Engineer: Which surface does this minibinder cover on the target, a HAD hydrolase-like protein from Schaalia?
Target sequence: MVETPKQSLSFTCVFFDVDGTLVDSGGAVIDTFVEVLTEYRLPVPSREHLRRHVGPPLWSSLLELGTPKDMLETVIANYRSRYHERFLDPPLFEGIDQVVKDLSAAGVAMATATSKQEPLALAQLEHLGLLDHFTVVAGATPDPACTKATVLRDALARLGAAGADTSRPVLVGDRHFDIEGGRAVGVPVIGVGWGYASEGELDGADAFAADPAALSRLLLPH
Starting binder: MTEKYFKYAEEQEKKYKKLFKKISKEEGGVSSIPEARKRFKIMMRAFARQFLREYRRRRRRRRR

Computed backbone of the complex, before any changes:
């Protein structure tokens, strides 16, 4: 492996969201919504409509989808029970594994900054063969004050403590939460076009990558 | 069933974070940046493999 001088890199470290950015979890999420709404005899929208509910807080999505407030806790619990039986099933988005490998080969440090519980993110990345490329896997904590910004700050601090060059960071994500989190921390954000954002949702990003090849061109010198 | 899985995940998260803080403190002003990064990766992989083994074992028992 030839070491790439870090002064020539646009970014010295990259923070990735997981669901909707690295991992195509939307199918599992949508399947779980369909199963739960069907079991409780609630209206079941099209799969296309349900795409909007990949990423938002579960309680918010279930209310919008017609769950009565007095049933909400029960329906959430059922959803989580079903989802956690399948959370390893989602594949990587096509081409993203090559982006991660190319960044690793170029000496760019990588971490996650995900809303997923940290142990689940670790397990998922190991299952999918990507974990060795990441220096830090930062995810959500049980703290109700946990936000994308708190996870990103934690990831950045841990990456620096692990000895990575954090002088030129960037966050890569597919939802407005990533844009909000990056802004709050002072980290630029690349929005990606293959996830679960609604039209216009990523307009506030500092840059946009329509596909993993475009992302690679933004992250790596040519 | 979901509650038991979440409790397991929470317990593992606490152990991982405690270990990470210990390594960061011991390596925080340390002699080798590449060595610290290598140790973090080794520990992350070991944790993930243990978590996967337990998760898969519990998933199989619940399906019976």
């Amino acid at each position: 492996m030839v070491e790439t001088p870090k002064q020539s890199l646009s970014f010295t470290c990259v923070f990735f969201d997981v669901d909707g950015t690295l991992v195509d979890s939307g199918g599992a999420v949508i399947d779980t919504f369909v199963e739960v709404l069907t079991e409780y005899r609630l209206p079941v929208p099209s799969r296309e409509h349900l795409r909007r509910h990949v990423g938002p807080p579960l309680w918010s999505s279930l209310l919008e989808l017609g769950t009565p407030k007095d049933m909400l806790e029960t329906v959430i619990a059922n959803y989580r029970s079903r989802y956690h039986e399948r959370f390893l099933d989602p594949p990587l988005f096509e081409g993203i594994d090559q982006v991660v490998k190319d960044l690793s080969a170029a000496g760019v440090a990588m971490a996650t900054a995900t809303s997923k519980q940290e142990p689940l993110a670790l397990a998922q990345l190991e299952h999918l063969g990507l974990l060795d490329h990441f220096t830090v896997v930062a995810g959500a904590t049980p703290d109700p004050a946990c936000t994308k910004a708190t996870v990103l700050r934690d990831a950045l601090a841990r990456l620096g403590a692990a000895g990575a060059d954090t002088s030129r960071p960037v966050l890569v994500g597919d939802r407005h939460f990533d844009i909000e989190g990056g802004r709050a921390v002072g980290v630029p954000v690349i929005g990606v076009g293959w996830g679960y954002a609604s039209e216009g949702e990523l307009d506030g990003a500092d840059a946009f990558a329509a596909d993993p090849a475009a992302l690679s061109r933004l992250l790596l010198p040519h | 069933m979901t509650e038991k899985y979440f409790k397991y995940a929470e317990e593992q998260e606490k152990k991982y974070k405690k270990l990470f803080k210990k390594i960061s403190k011991e390596e925080g002003g340390v002699s080798s940046i590449p060595e610290a990064r290598k140790r973090f990766k080794i520990m992350m992989r070991a944790f993930a493999r243990q978590f996967l083994r337990e998760y898969r074992r519990r998933r199989r028992r619940r399906r019976r």

Analyst: Its two helices lie across several target helices and a neighbouring strand, a surface mixing hydrophobic patches with acidic side chains. All structures and binding outcomes here are computed, with nothing measured.

Engineer: In the binder, Lys17 on the first helix grazes the target's Glu118 and Thr141, while Met44 on the second rests against Leu122 and Thr135. Can I order Lys17Arg/Met44Asn without losing binding?

Analyst: Yes, predicted binding improves, making this the current lead. Arg17 forms salt bridges with the target's Glu118 and Asp154, despite nearby Arg158. Asn44 packs against Leu122 and Leu131 and hydrogen-bonds to the backbone of Phe134 and Thr135. Either set of polar contacts could explain the gain.

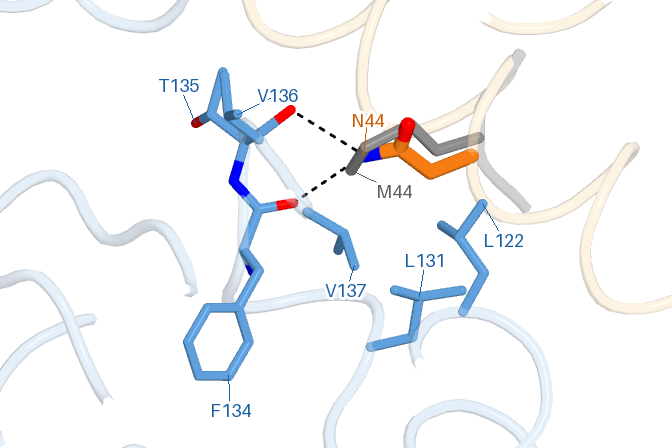
Met44Asn near Leu122, Leu131, Phe134 and Thr135, with the old side chain gray, the new one orange and target residues blue. Each close-up shows one of several predicted models, with close polar atoms joined by dashes; only those that persist from model to model count as bonds in the text.

Engineer: Ala9 skims the target's Gln117, Pro119 and Leu120; Leu52 sits against Leu88, Ala123 and Glu126. After Ala9Asn/Leu52Met, is binding more or less avid?

Analyst: Far less, the prediction suggests, and no reliable complex emerges. A polar amide may suit that hydrophobic patch poorly, or flexible methionine may fit worse than leucine.

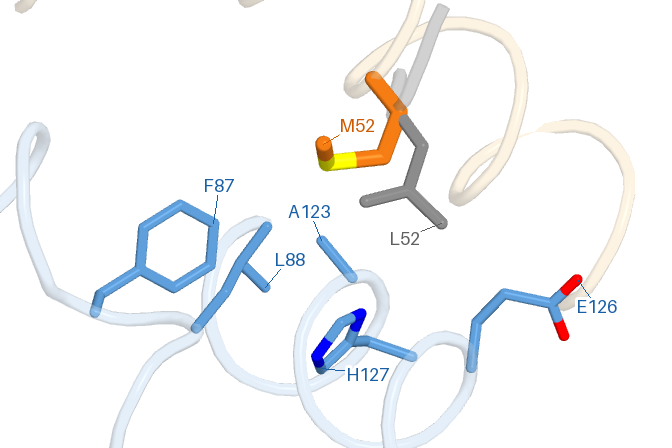
Leu52Met near the target's Leu88, Ala123 and Glu126.

Engineer: Tyr5 brushes the target's His84, and Asn44 holds those backbone hydrogen bonds. Say whether Tyr5Phe/Asn44Glu hurts or helps.

Analyst: It hurts badly in the prediction, leaving the placement uncertain. Glutamate cannot donate hydrogen bonds as asparagine does and may bury a charge, though this pair alone cannot assign blame.

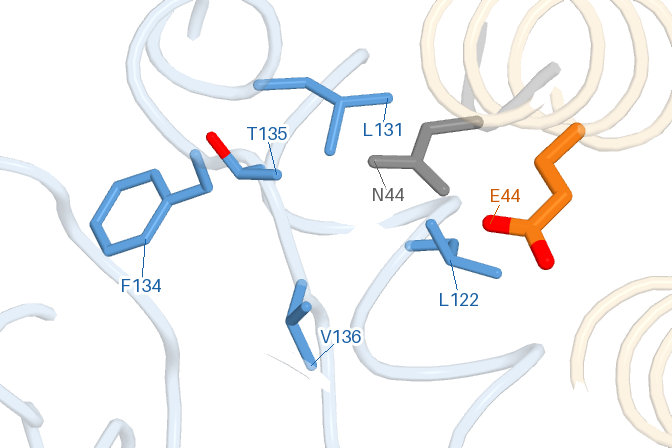
Asn44Glu, laid onto the lead's pose, near the target's Leu122, Phe134 and Thr135.

Engineer: Glu10 touches the target's Pro142, and Tyr16 lies on Glu118 and Leu122. Should Glu10Met/Tyr16Asn be avoided?

Analyst: Not necessarily; predicted binding is about the same, so the lead stays. Met10 reaches Gln117 and Pro119 as well as Pro142, while Asn16 makes no consistent contact. Gain and loss may cancel.

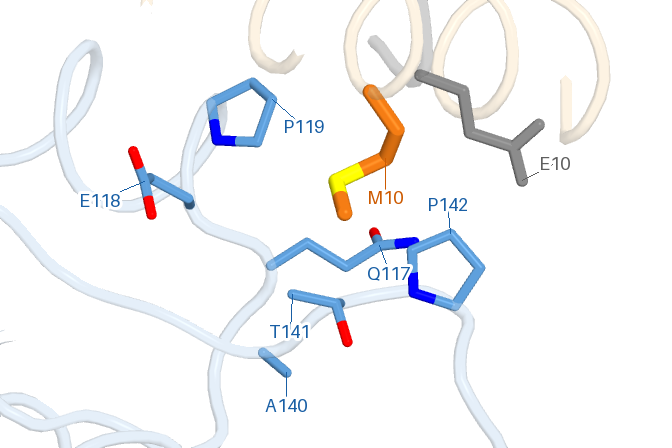
Glu10Met near the target's Gln117, Pro119 and Pro142.

Engineer: Given Tyr5's light contact with the target's His84, can I safely order Tyr5Phe alone?

Analyst: Yes, binding is expected to improve, and this becomes the current lead. Phe5 packs against His84, perhaps settling closer without the hydroxyl. That also points to Asn44Glu as the problem in the earlier pair.

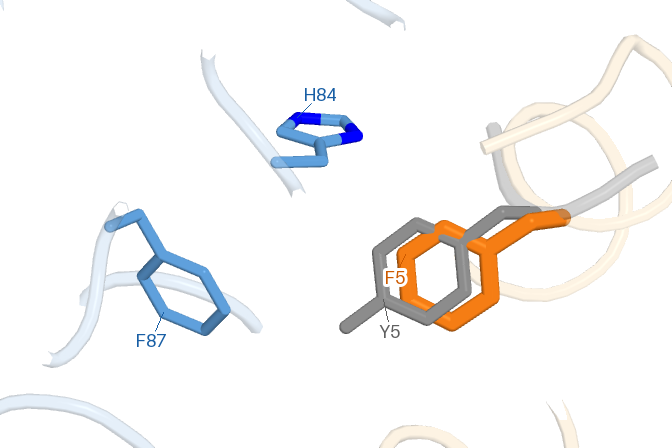
Tyr5Phe beside the target's His84 and Phe87.

Engineer: Ser24 just reaches the target's Ala161. Tyr55 covers His84, Phe87 and Leu88 and hydrogen-bonds to the His84 backbone. Does Ser24Arg/Tyr55His bind more or less avidly?

Analyst: Much less avidly, as modelled. Arg24 gains a salt bridge to Asp154 and packs on Ala157 and Ala161, but His55 loses both the hydrogen bond and Leu88. The shorter ring plausibly costs more than the arginine adds.

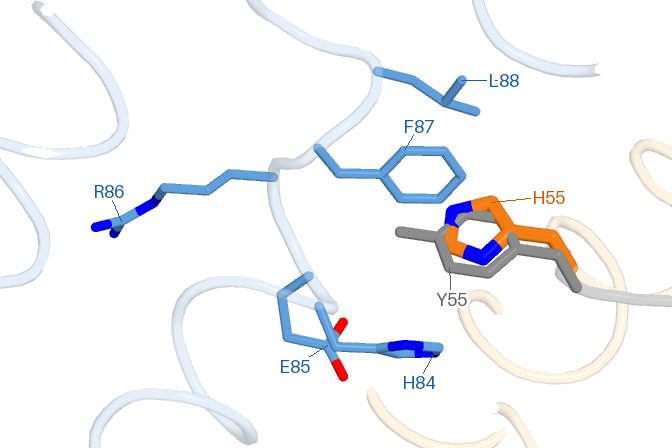
Tyr55His near the target's His84, Phe87 and Leu88.

Engineer: Arg37 lightly touches the target's Thr135 and the Ala162 to Ala164 stretch; Asn44 bonds to the Phe134 and Thr135 backbone. Does Arg37Val/Asn44Asp hurt or help?

Analyst: It is predicted to hurt severely, with no dependable binding arrangement. Aspartate keeps asparagine's size but, like glutamate, swaps a donor for a negative charge. Valine, a weak helix former, may contribute too.

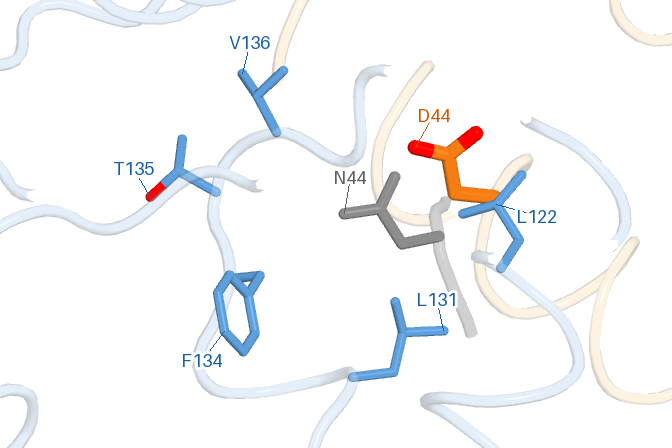
Asn44Asp near the target's Leu131, Phe134 and Thr135.

Engineer: Leu52 and Tyr55 share the target's Leu88, with Tyr55 also bonded to the His84 backbone. Should I avoid Leu52Phe/Tyr55Phe?

Analyst: Yes, predicted binding drops sharply. Phe52 keeps Leu88 but loses Ala123 and Glu126. Phe55 keeps Phe87 and Leu88 but has no hydroxyl for the hydrogen bond. Losing that bond is common to both Tyr55 variants, although neither isolates it.

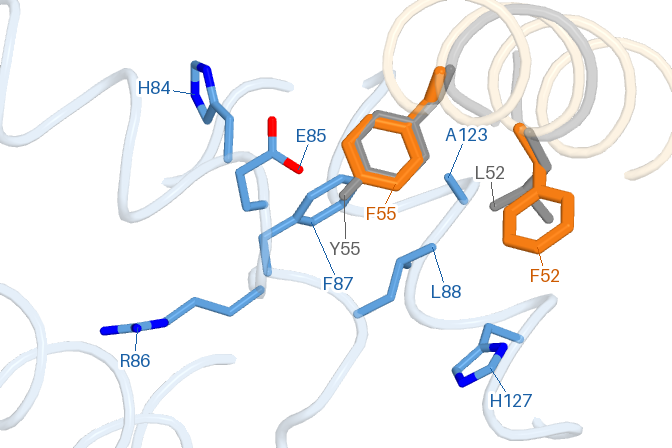
Leu52Phe/Tyr55Phe near the target's His84, Phe87, Leu88 and Ala123.

Engineer: Ala48 nestles against the target's Leu122 and Glu126, one turn from Leu52 on Leu88, Ala123 and Glu126. Can I order Ala48Lys/Leu52Ile without worry?

Analyst: No, computed binding falls steeply and the pose becomes unreliable. Lysine may be too long for alanine's space, and isoleucine's branch near the backbone may spoil the fit.

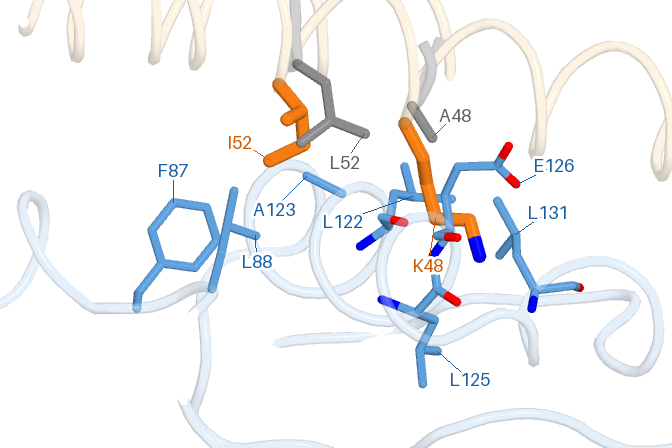
Ala48Lys/Leu52Ile, laid onto the lead's pose, near the target's Leu88, Leu122, Ala123 and Glu126.

Engineer: Phe6 leans on the target's Arg80 and His84. Arg59 makes a salt bridge and a backbone hydrogen bond with Glu85. Is Phe6Glu/Arg59Lys more or less avid?

Analyst: More avid, by prediction, so it becomes the current lead. Glu6 only grazes His84 and Gln117, and Lys59 keeps just the backbone bond. These thinner contacts do not explain the gain, though glutamate may suit the charge of nearby Arg80.

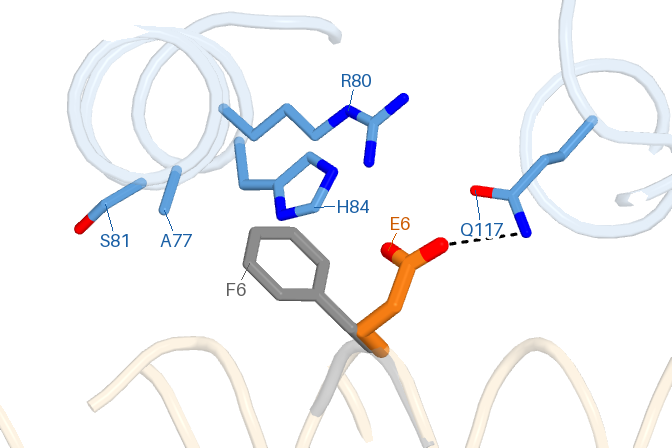
Phe6Glu near the target's Arg80, His84 and Gln117.

Engineer: Met1 hardly meets the target's Ser81, and Ala9 skims Gln117, Pro119 and Leu120. Say whether Met1Leu/Ala9Leu hurts or helps.

Analyst: Neither, in the model, and the lead stands. Leu1 has no stable contact. Leu9 packs against His84, Pro119 and Leu120, seemingly a reasonable fit, without a net benefit here.

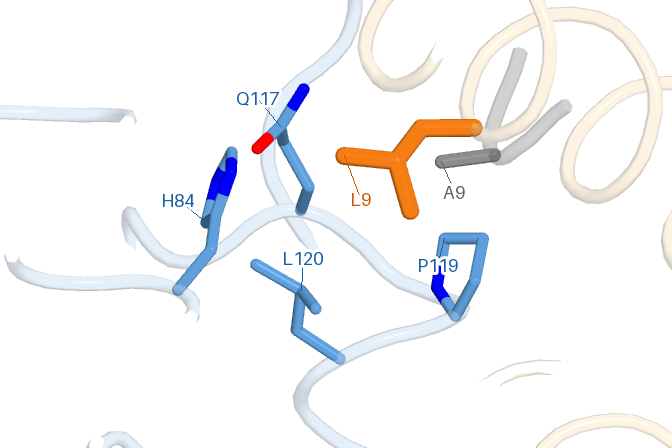
Ala9Leu near the target's His84, Pro119 and Leu120.

Engineer: Ile33 has only a glancing contact with the target's Gly163, as Met1 does with Ser81. Should Met1Leu/Ile33Ala be avoided?

Analyst: Not necessarily; it is predicted to be neutral and is not carried forward. Leu1 packs on His84 and Glu85, its backbone bonding to Ser81 and Glu85, while Ala33 still grazes Gly163. Both positions look peripheral.

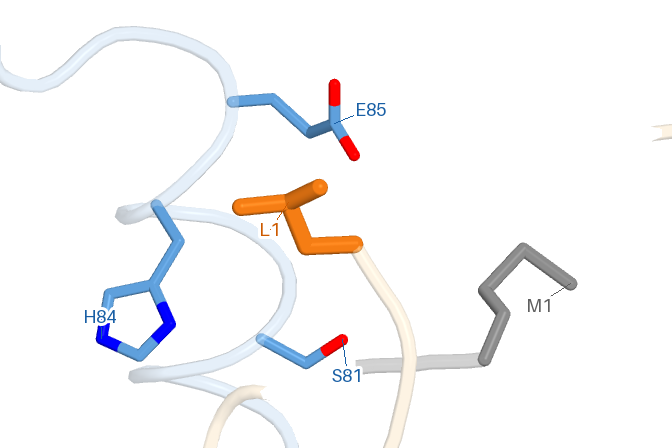
Met1Leu near the target's Ser81, His84 and Glu85, with the old binder laid onto the new pose.

Engineer: Arg37 now rests on the target's Thr135 and Ala164, and Arg45 forms a salt bridge with Asp132. Can I order Arg37Tyr/Arg45Tyr and keep binding?

Analyst: No, a large loss is predicted, with no trustworthy pose. Tyrosine cannot make that salt bridge, and two rigid rings may fit poorly where flexible chains lay.

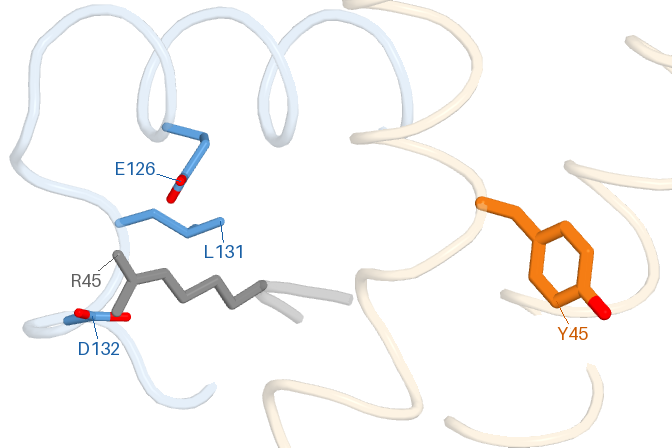
Arg45Tyr, laid onto the lead's pose, near the target's Glu126, Leu131 and Asp132.

Engineer: Arg45 pairs with the target's Asp132, and Phe51 covers Pro119, Leu120 and Ala123. Does Arg45Lys/Phe51Tyr bind more or less avidly?

Analyst: Less avidly, the model indicates. Lys45 forms salt bridges with Glu126 and Asp132, and Tyr51 keeps all three neighbours, so the contacts offer no clear explanation. A hydroxyl on that hydrophobic patch may be costly.

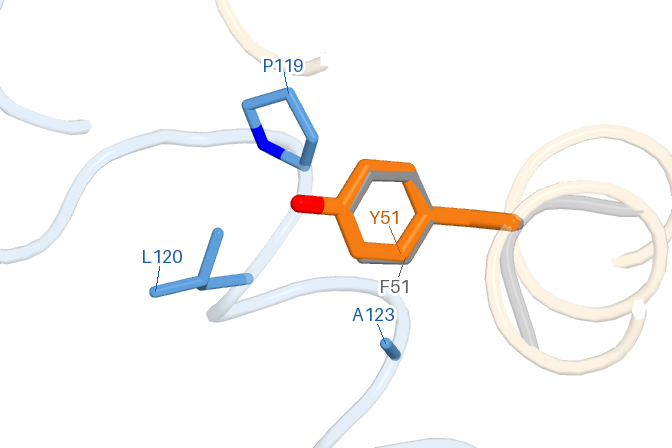
Phe51Tyr over the target's Pro119, Leu120 and Ala123.

Engineer: Ala36 just touches the target's Ala162. Does Ala36Asn hurt or help?

Analyst: This single replacement hurts greatly in the prediction, and no convincing complex forms. Asparagine may crowd the spot or weaken the binder's helix. A faint contact need not mean a free position.

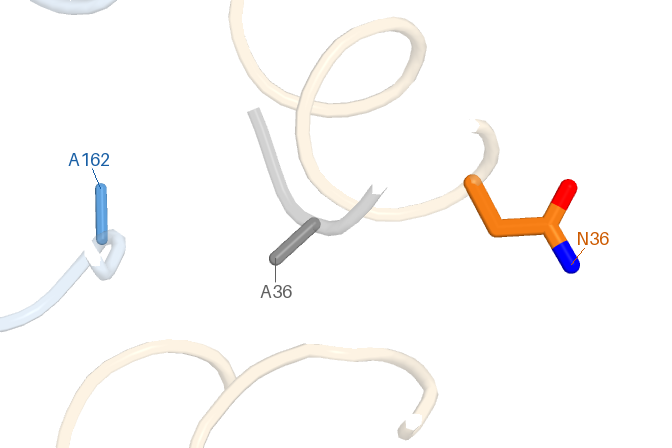
Ala36Asn, laid onto the lead's pose, beside the target's Ala162.

Engineer: Thr2 sits on the target's Ser81, and Phe51 on Pro119, Leu120 and Ala123. Should I avoid Thr2His/Phe51Ile?

Analyst: Yes, modelled binding drops. His2 retains Ser81, but Ile51 no longer reaches Leu120. The smaller side chain probably covers the patch less well, though His2 may share the blame.

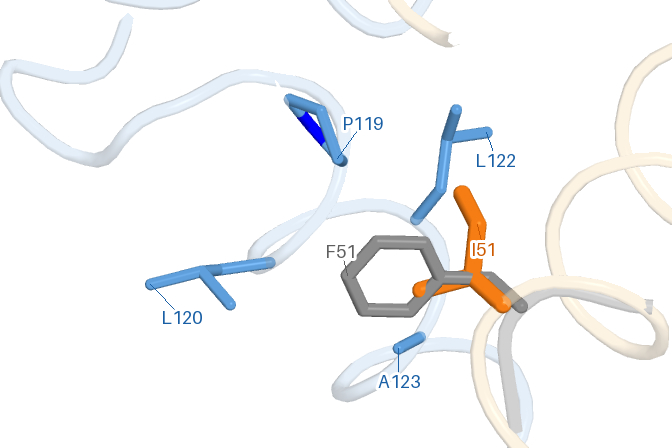
Phe51Ile near the target's Pro119, Leu120 and Ala123.

Engineer: Ala9 lies lightly against the target's Gln117, Pro119 and Leu120, and Ile33 against Gly163. Can I order Ala9Leu/Ile33Ala without losing binding?

Analyst: Yes, predicted binding improves, making it the current lead. Leu9 packs on Leu120, Ala33 still grazes Gly163, and the binder's Tyr16 gains contact with the target's Val137. Extra hydrophobic packing may help, but each replacement was neutral alongside Met1Leu, so neither earns sole credit.

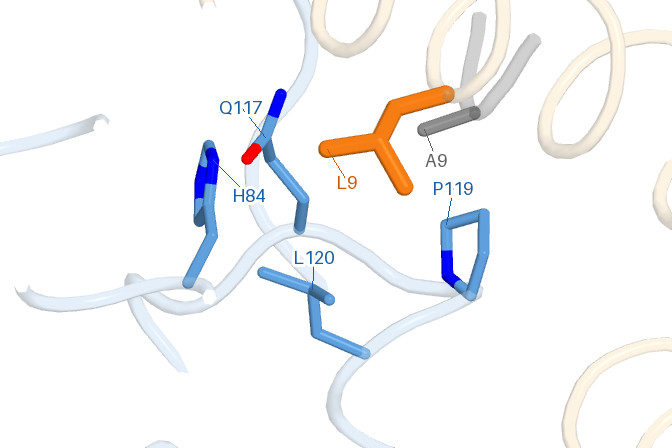
Ala9Leu near the target's His84, Pro119 and Leu120.

Engineer: Met1 brushes the target's Ser81 and Glu85, while Arg39 has no consistent target contact. Is Met1Leu/Arg39Glu more or less avid?

Analyst: Far less avid, as computed. Leu1's backbone bonds to Glu85 and Glu39 still has no steady contact, but the binder's Gln12 loses Pro119 and its Tyr16 loses Val137. Since Met1Leu appeared in neutral variants, I suspect the charge reversal, perhaps disturbing the binder's fold or its attraction to this acidic surface.

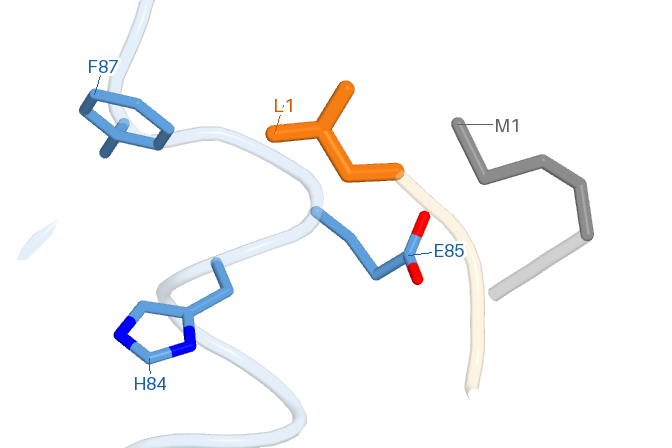
Met1Leu near the target's His84, Glu85 and Phe87, with the old binder laid onto the new pose.

Engineer: Which design comes out best overall?

Analyst: The one carrying Tyr5Phe/Phe6Glu/Ala9Leu/Lys17Arg/Ile33Ala/Met44Asn/Arg59Lys. It is predicted to bind far better than the start, with a confidently modelled interface.
Final binder: MTEKFEKYLEEQEKKYRKLFKKISKEEGGVSSAPEARKRFKIMNRAFARQFLREYRRRKRRRRR

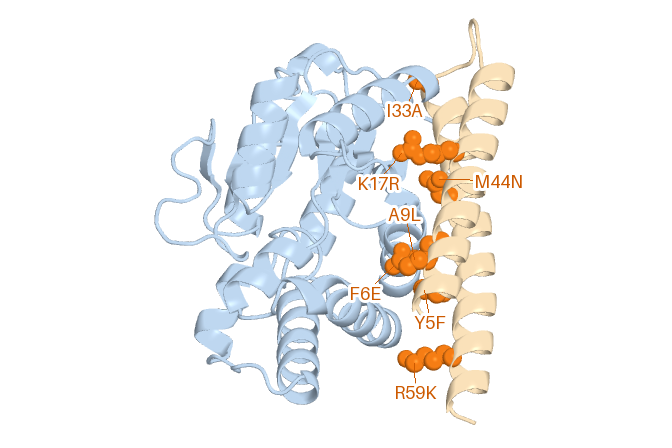
The whole final complex, with the target pale blue, the binder pale orange and side chains that differ from the start as orange spheres.

Engineer: What does this target want from a binder?

Analyst: The predictions favor a hydrophobic core, with the binder's Leu9, Phe47, Ala48, Phe51 and Leu52 covering the target's Leu88, Pro119, Leu120, Leu122 and Ala123, and Phe5 against His84. They favor hydrogen-bond donors facing exposed target backbone: Asn44 at Phe134 and Thr135, and Tyr55 at His84. Around the rim they favor positive charges, with Arg17 meeting the target's Glu118 and Asp154, and Arg45 meeting Glu126 and Asp132.

On the binder, they argue against acids at 44 or 39, enlarging Ala36 or Ala48, and replacing Arg37, Phe51, Leu52 or Tyr55. Of those cautions, only Ala36Asn is tested alone; the rest are inferred from paired replacements.